The target is the HTH hxlR-type domain-containing protein from Mycobacteriales.

Target sequence: MSGSGEPGERAARAIALRVFAAVSTKWGLRVLEEIAGGRTRFRELHRAIDGISFRMLTLTLRELEHNGVLTRYDHHTANPRVDYALTEAGTQLLATVHGLCGWSRTHLDSLLTAPAHRPE

Starting binder sequence: DSKEELRKLYRIWKNPGSSKKEKRNALKKIKKMWKKAIRKIKKGELKSEEDEELALLIIIIMLTIIYVLRYNDEGLDYDAFFND

All structures and binding outcomes here are computed predictions, with no experimental measurement behind them.

## Variant 1: E53->Q + L63->E

E53->Q + L63->E, both in binder helix 3, is strongly disfavored by the calculation relative to the starting design. Binder L63 originally rests against target V23, S24 and V97, whereas binder E53 has no stable contact. The variant yields no reliable pose, so its contacts cannot be described. Placing a charge in a largely nonpolar patch is a plausible cause, although the edits are not tested separately. The starting design remains the incumbent.

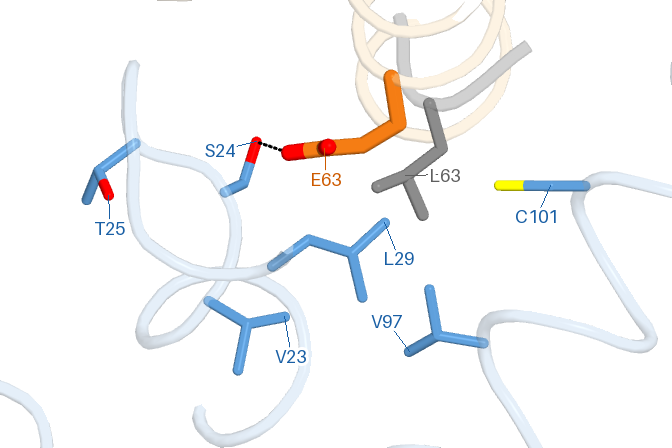
L63->E near target V23, S24 and V97, with the old side chain in gray, the new one in orange and target residues in blue. Dashes in these pictures mark polar contacts in a single prediction; the text follows the consensus of the predictions, so the two can differ.

## Variant 2: K14->R + Y67->D

With K14->R + Y67->D, the modelled interface improves greatly. In binder helix 1, K14 only grazes target R105 and D109, while R14 lies against D109 and forms a salt bridge with it. In helix 3, D67 keeps the tyrosine's contact with target C101 and adds a salt bridge to target R105.

Elsewhere, binder Y10 gains a hydrogen bond to target D109, binder W34 gains one to the backbone of target S24, and binder R70 meets target L29. Better charge pairing probably contributes, but this comparison cannot divide the credit between the edits. Both are carried forward in the new incumbent.

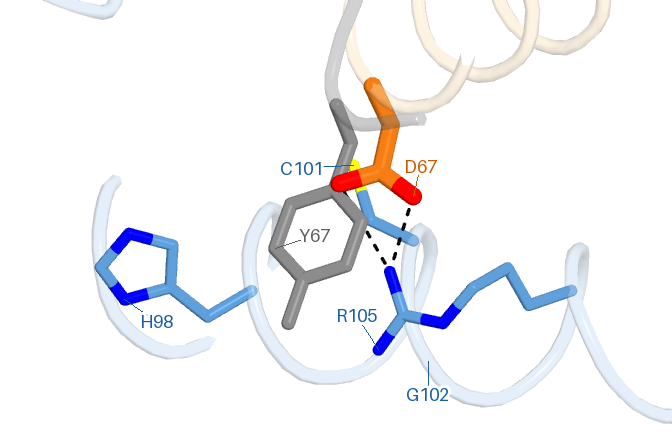
Y67->D beside target H98, C101 and R105.

## Variant 3: D67->E

D67->E is predicted to impair binding severely. Glutamate still touches target C101 but loses the salt bridge to target R105, and binder R70 parts from target L29. Contacts gained by binder W34 and L57 do not compensate. Since the charge is unchanged, the extra methylene group appears to fit this site poorly. The incumbent keeps D67.

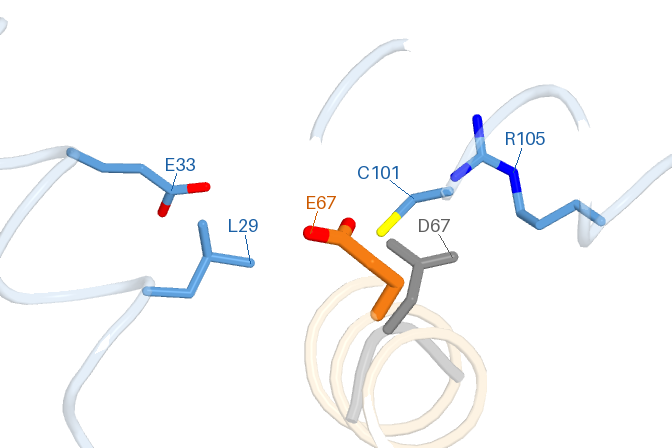
D67->E with target L29, E33, C101 and R105.

## Variant 4: K42->E + N83->Q

K42->E + N83->Q leaves predicted binding about the same. In binder helix 2, the salt bridge from K42 to target E63 gives way to a close approach of like charges. In helix 4, Q83 loses the asparagine's marginal contact with target K26. Tolerance of the charge reversal suggests that the bridge contributes little. Neither edit is retained.

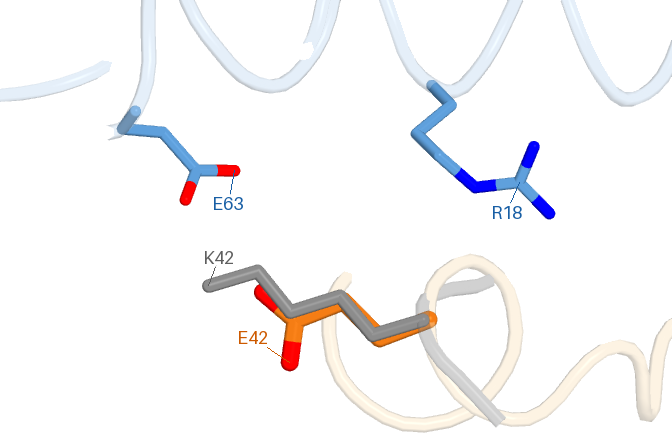
K42->E near target R18 and E63.

## Variant 5: K3->L

The calculation is essentially indifferent to K3->L. Neither lysine nor leucine makes a lasting target contact from this position early in binder helix 1, which is consistent with a neutral exchange of charge for hydrophobicity. The incumbent stands.

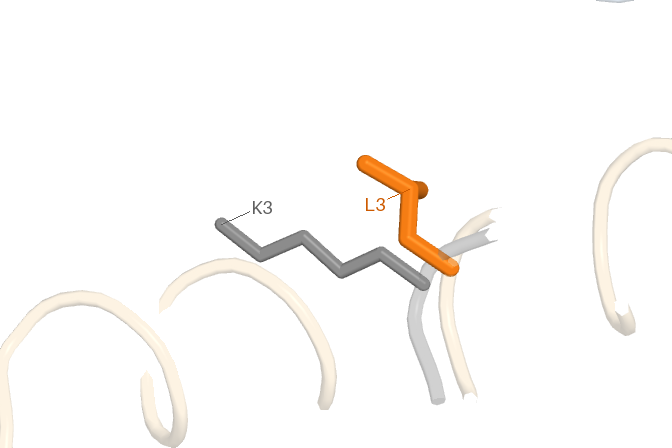
K3->L, with no target residue near enough to be drawn.

## Variant 6: Y78->T + D79->N

With Y78->T + D79->N in binder helix 4, the modelled interface deteriorates. Binder Y78 lies along target K26 and hydrogen-bonds to its backbone, whereas the shorter threonine scarcely reaches it. Binder N79 replaces the aspartate's salt bridge to that lysine with a hydrogen bond. Some helix 1 contacts with target D109 and L112 also disappear. A looser hold on target K26 is a likely explanation, though either edit could be responsible, and both are discarded.

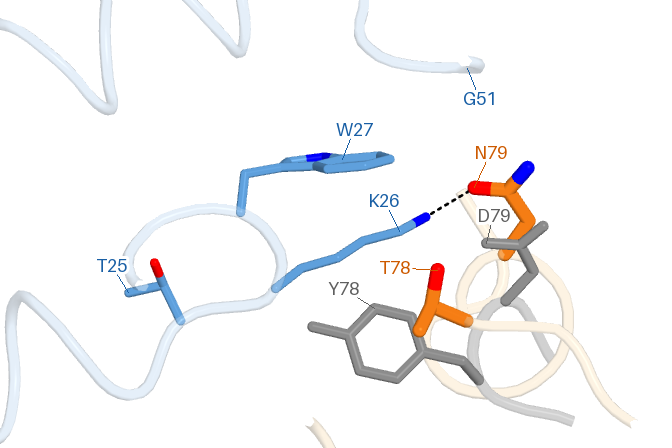
Y78->T + D79->N beside target T25, K26 and W27.

## Variant 7: R11->K + L46->S

R11->K + L46->S is disfavored by the calculation. In binder helix 1, R11 contacts target L112 and T113 and hydrogen-bonds to the L112 backbone; lysine keeps only the T113 contact. Binder loop position 46 trades a faint contact with target L17 for one with target R10. The loss of arginine's reach and hydrogen bonding may matter, but the loop edit cannot be excluded. The incumbent is unchanged.

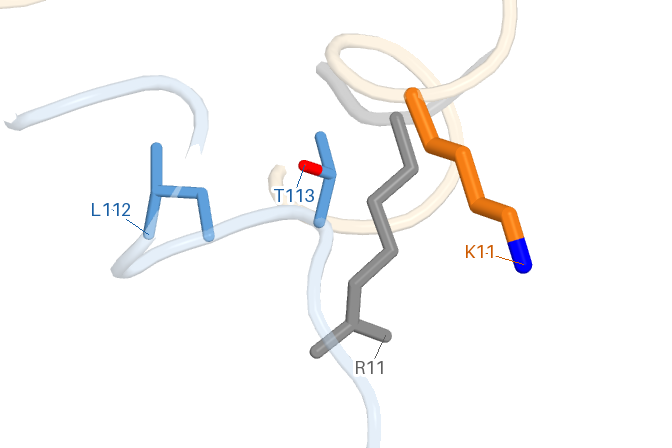
R11->K next to target L112 and T113.

## Variant 8: I66->N

I66->N, in binder helix 3, is predicted to impair binding. Isoleucine sits against target S24, while asparagine only brushes target S24 and T25. Binder W34 also loses its hydrogen bond to the S24 backbone. A branched nonpolar side chain thus seems to help seat this target loop, even though the loop itself is polar. I66 stays.

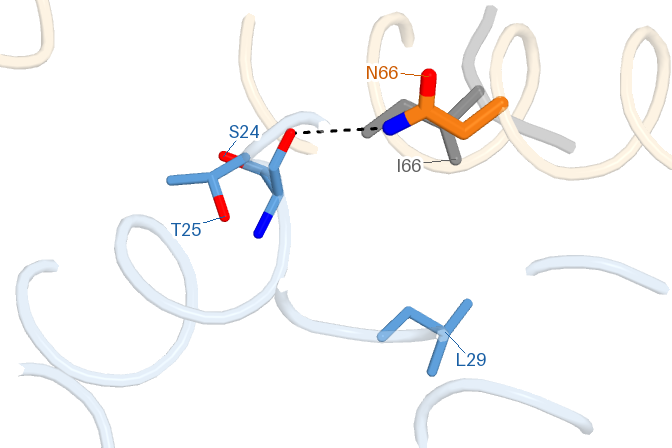
I66->N with target S24, T25 and L29.

## Variant 9: R70->P

After R70->P, the modelled interface deteriorates sharply. Binder R70 lies against target L29 and forms a salt bridge with target E33, and proline does neither. Hydrogen bonds from binder Y10, R11 and W34 are lost as well. Proline lacks a backbone NH and may distort helix 3, so the penalty could reflect both the missing side chain and altered geometry. The edit is dropped.

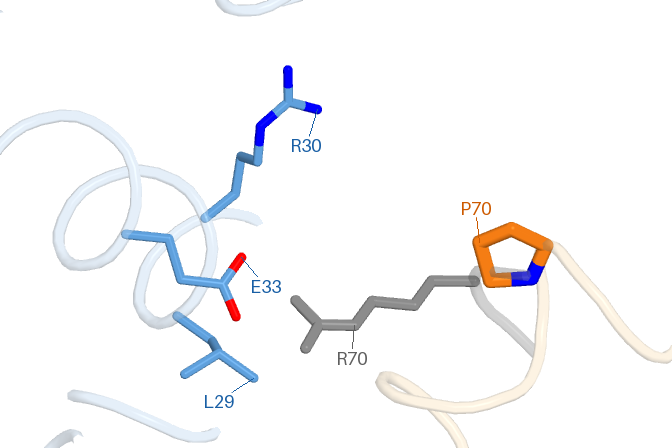
R70->P near target L29, R30 and E33.

## Variant 10: F82->W

F82->W, in binder helix 4, is favored by the calculation. Tryptophan contacts the same target residues as phenylalanine, T25 and K26, and binder M62 now meets target S24. The larger indole ring plausibly covers the target loop more fully. This variant becomes the incumbent, carrying W82 alongside R14 and D67.

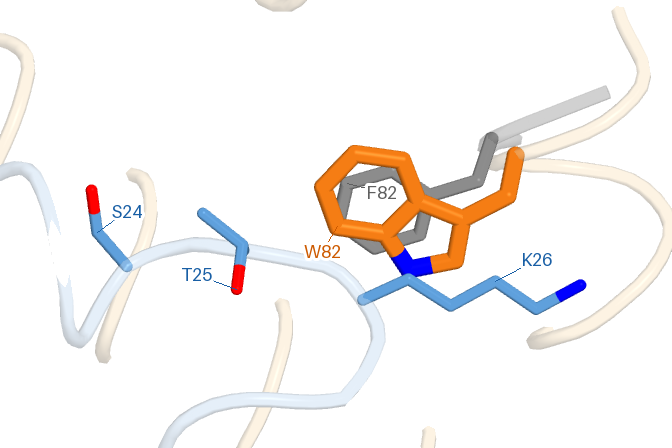
F82->W beside target S24, T25 and K26.

## Variant 11: K42->R

Predicted binding holds roughly level with K42->R. Arginine preserves the salt bridge to target E63, while the bridges from binder E52 to target R10 and from binder D79 to target K26 lapse. Together with variant 4, this suggests little preference among the charged residues tried at binder position 42. The incumbent keeps lysine.

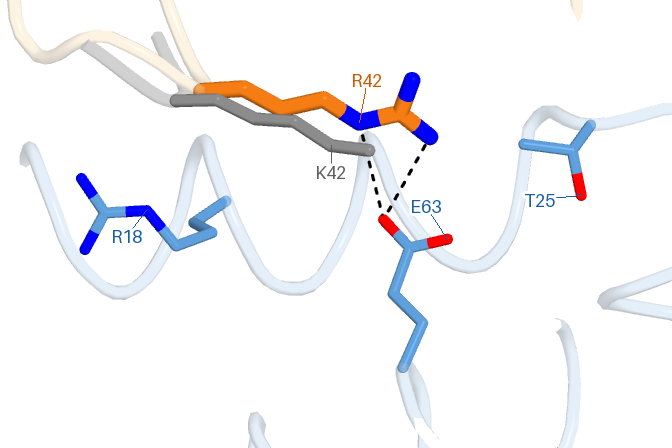
K42->R with target R18, T25 and E63.

## Variant 12: D67->E

D67->E, now made in the incumbent containing W82, is predicted to impair binding. This time glutamate retains both the contact with target C101 and the salt bridge to target R105, although binder M62 separates from target S24. The contacts at position 67 do not explain the result. Glutamate fares worse with or without the bridge, which suggests that side-chain length matters as well as charge. D67 is kept.

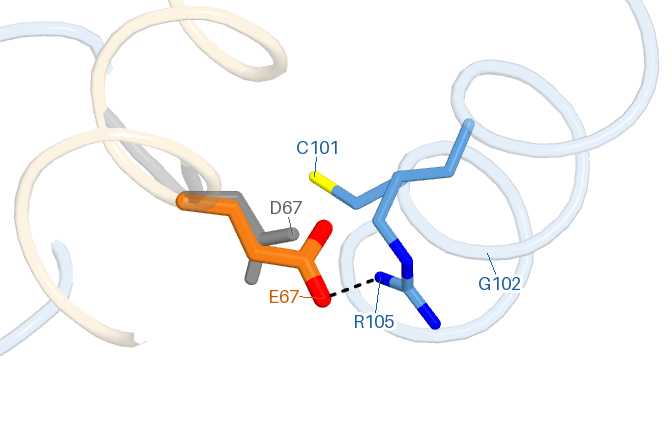
D67->E beside target C101, G102 and R105.

## Variant 13: R70->K + D73->E

R70->K + D73->E is disfavored by the calculation. Binder K70 maintains the salt bridge to target E33 but lacks arginine's contact with target L29. Binder loop position 73 has no stable contact in either form, and binder M62 and D79 lose interactions with the target loop. Arginine's broad guanidinium group may supply packing that lysine cannot, although the paired edits leave this uncertain. Neither is adopted.

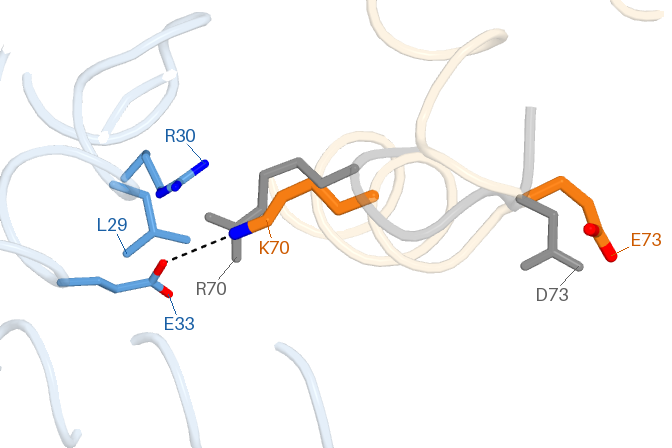
R70->K + D73->E, shown with target L29, R30 and E33.

## Variant 14: L56->F

L56->F, in binder helix 3, makes no appreciable difference to predicted binding. Phenylalanine keeps leucine's contact with target L17 and extends to target A16. This nonpolar patch apparently accommodates an aromatic ring without rewarding it, and the incumbent retains L56.

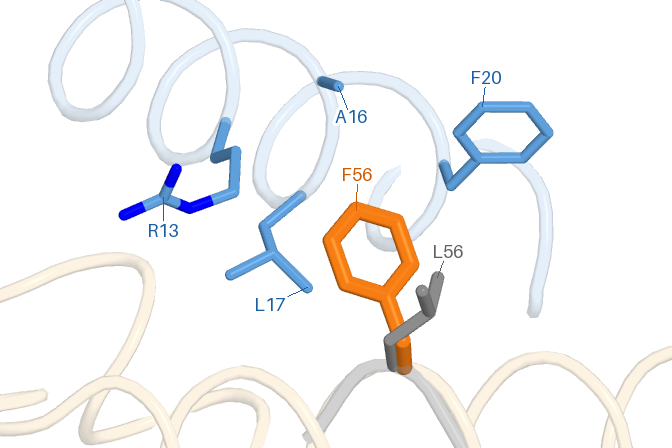
L56->F near target A16, L17 and F20.

## Variant 15: D67->L

With D67->L, the modelled interface deteriorates. Leucine touches target L29 as well as C101 but cannot form a salt bridge with target R105. Binder R70 comes close to the like-charged target R30, and binder W34, M62 and T64 lose interactions. Added nonpolar contact seems an inadequate substitute for a short acidic side chain, so the incumbent stands.

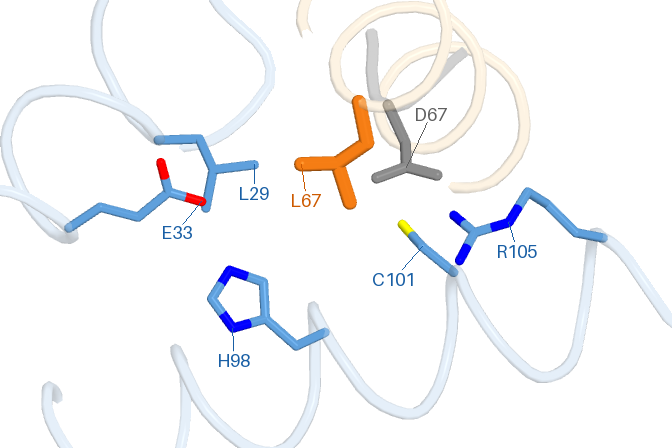
D67->L with target L29, C101 and R105.

## Variant 16: M62->I

M62->I is neither favored nor disfavored by the calculation. From binder helix 3, both side chains reach target S24. Binder I61 gains contact with target L112, while binder W34 loses a hydrogen bond to target S24. Either hydrophobic residue appears adequate here, and M62 remains.

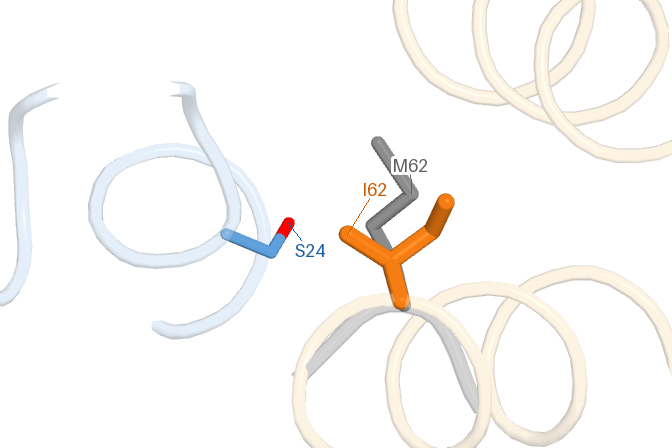
M62->I next to target S24.

## Variant 17: D67->Y

D67->Y, which restores the starting residue, is predicted to impair binding. Tyrosine maintains contact with target C101 but gives up the salt bridge to target R105. Among other changes, binder R70 leaves target L29 and approaches target R30. Because binder R14 is still present, this reversion shows that aspartate has a predicted benefit of its own; it leaves the contribution of R14 unresolved. The incumbent keeps D67.

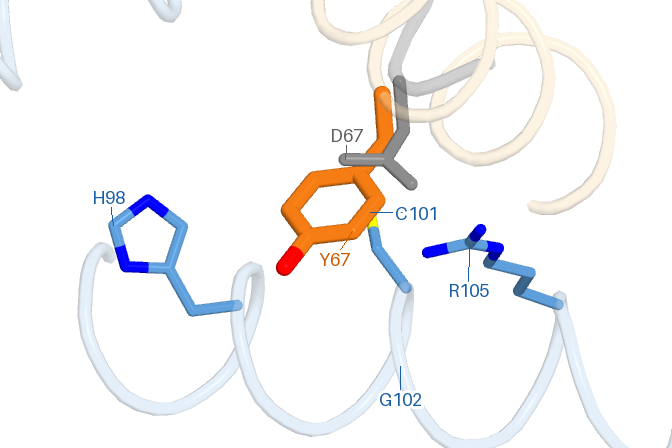
D67->Y beside target H98, C101 and R105.

## Variant 18: D73->E + D84->N

With D73->E + D84->N, predicted binding is about the same. Neither binder loop position engages the target steadily, before or after. Binder E49 gains contact with target G3, and binder E52 loses its bridge to target R10. The tolerance of D73->E here points to R70->K as the likelier cause of the result in variant 13. Neither edit is carried forward.

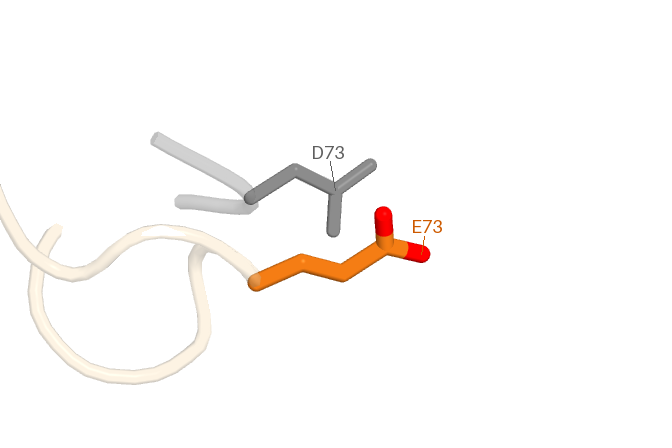
D73->E, with no target residue close enough to appear.

## Variant 19: R70->V + W82->K

R70->V + W82->K is heavily disfavored by the calculation. Binder V70 loses arginine's interactions with target L29 and E33. Binder K82 only skims target K26, where tryptophan covered both T25 and K26. Binder F81 picks up contact with target K26, but binder W34, E52 and M62 lose interactions. Disruption at both edited sites probably contributes, in unknown proportions. The incumbent is retained.

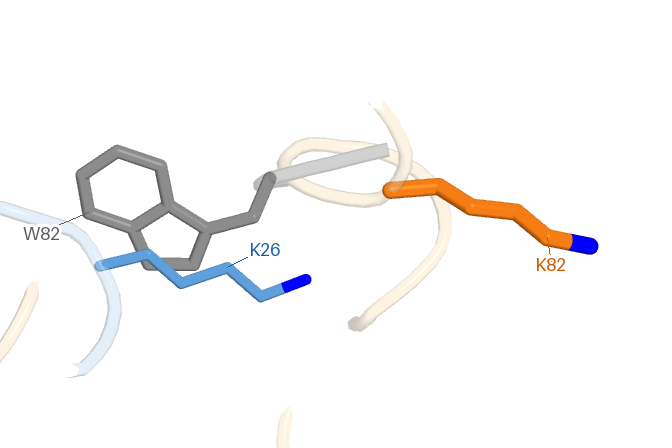
W82->K near target K26, with the old binder superimposed on the new pose.

## The resulting design and the target's preferences

The best design overall is variant 10, which differs from the start by K14->R + Y67->D + F82->W. The calculation strongly favors it over the starting design, and its interface is predicted with confidence.

Final binder sequence: DSKEELRKLYRIWRNPGSSKKEKRNALKKIKKMWKKAIRKIKKGELKSEEDEELALLIIIIMLTIIDVLRYNDEGLDYDAFWND

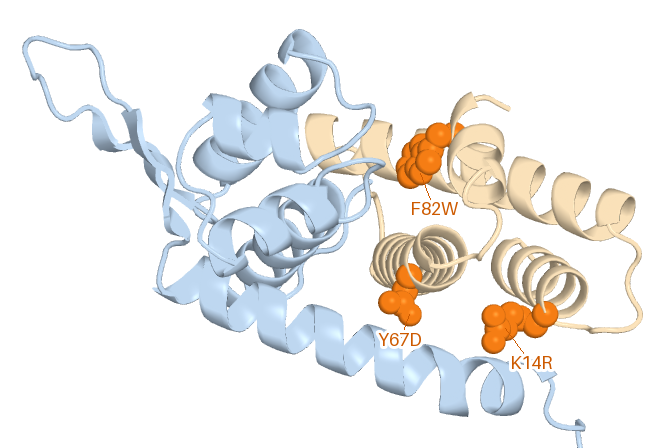
The final complex, with the target in pale blue, the binder in pale orange and the side chains that differ from the start as orange spheres.

The predictions favor a nonpolar face on binder helix 3, where L56, I59, I60 and L63 cover target L17, F20, A21, V23, V97 and L100. Further along that helix, both charge and shape appear to count. Binder position 67 does best with aspartate facing target R105, ahead of glutamate, leucine or tyrosine. Position 70 does best with arginine, which spans target L29 and E33.

Around the target loop from S24 to K26, the favored binder has aromatic residues at 34, 78 and 82, with tryptophan preferred to phenylalanine at 82. Hydrophobic residues at 62 and 66 and aspartate at 79 complete that site. On helix 1, binder R7, Y10, R11 and R14 engage the target between L108 and T113. Support for binder positions 11, 14, 63, 78 and 79 comes from paired edits, while the roles of unedited positions such as 10, 34, 59 and 60 rest on modelled contacts alone.

The predictions argue against charge at binder position 63, asparagine at 66, proline or other replacements tried at 70, and smaller polar residues in place of the helix 4 aromatics at 78 and 82. The edits tried at binder positions 3, 42, 56, 62, 73, 83 and 84 appear tolerated but offer no predicted gain.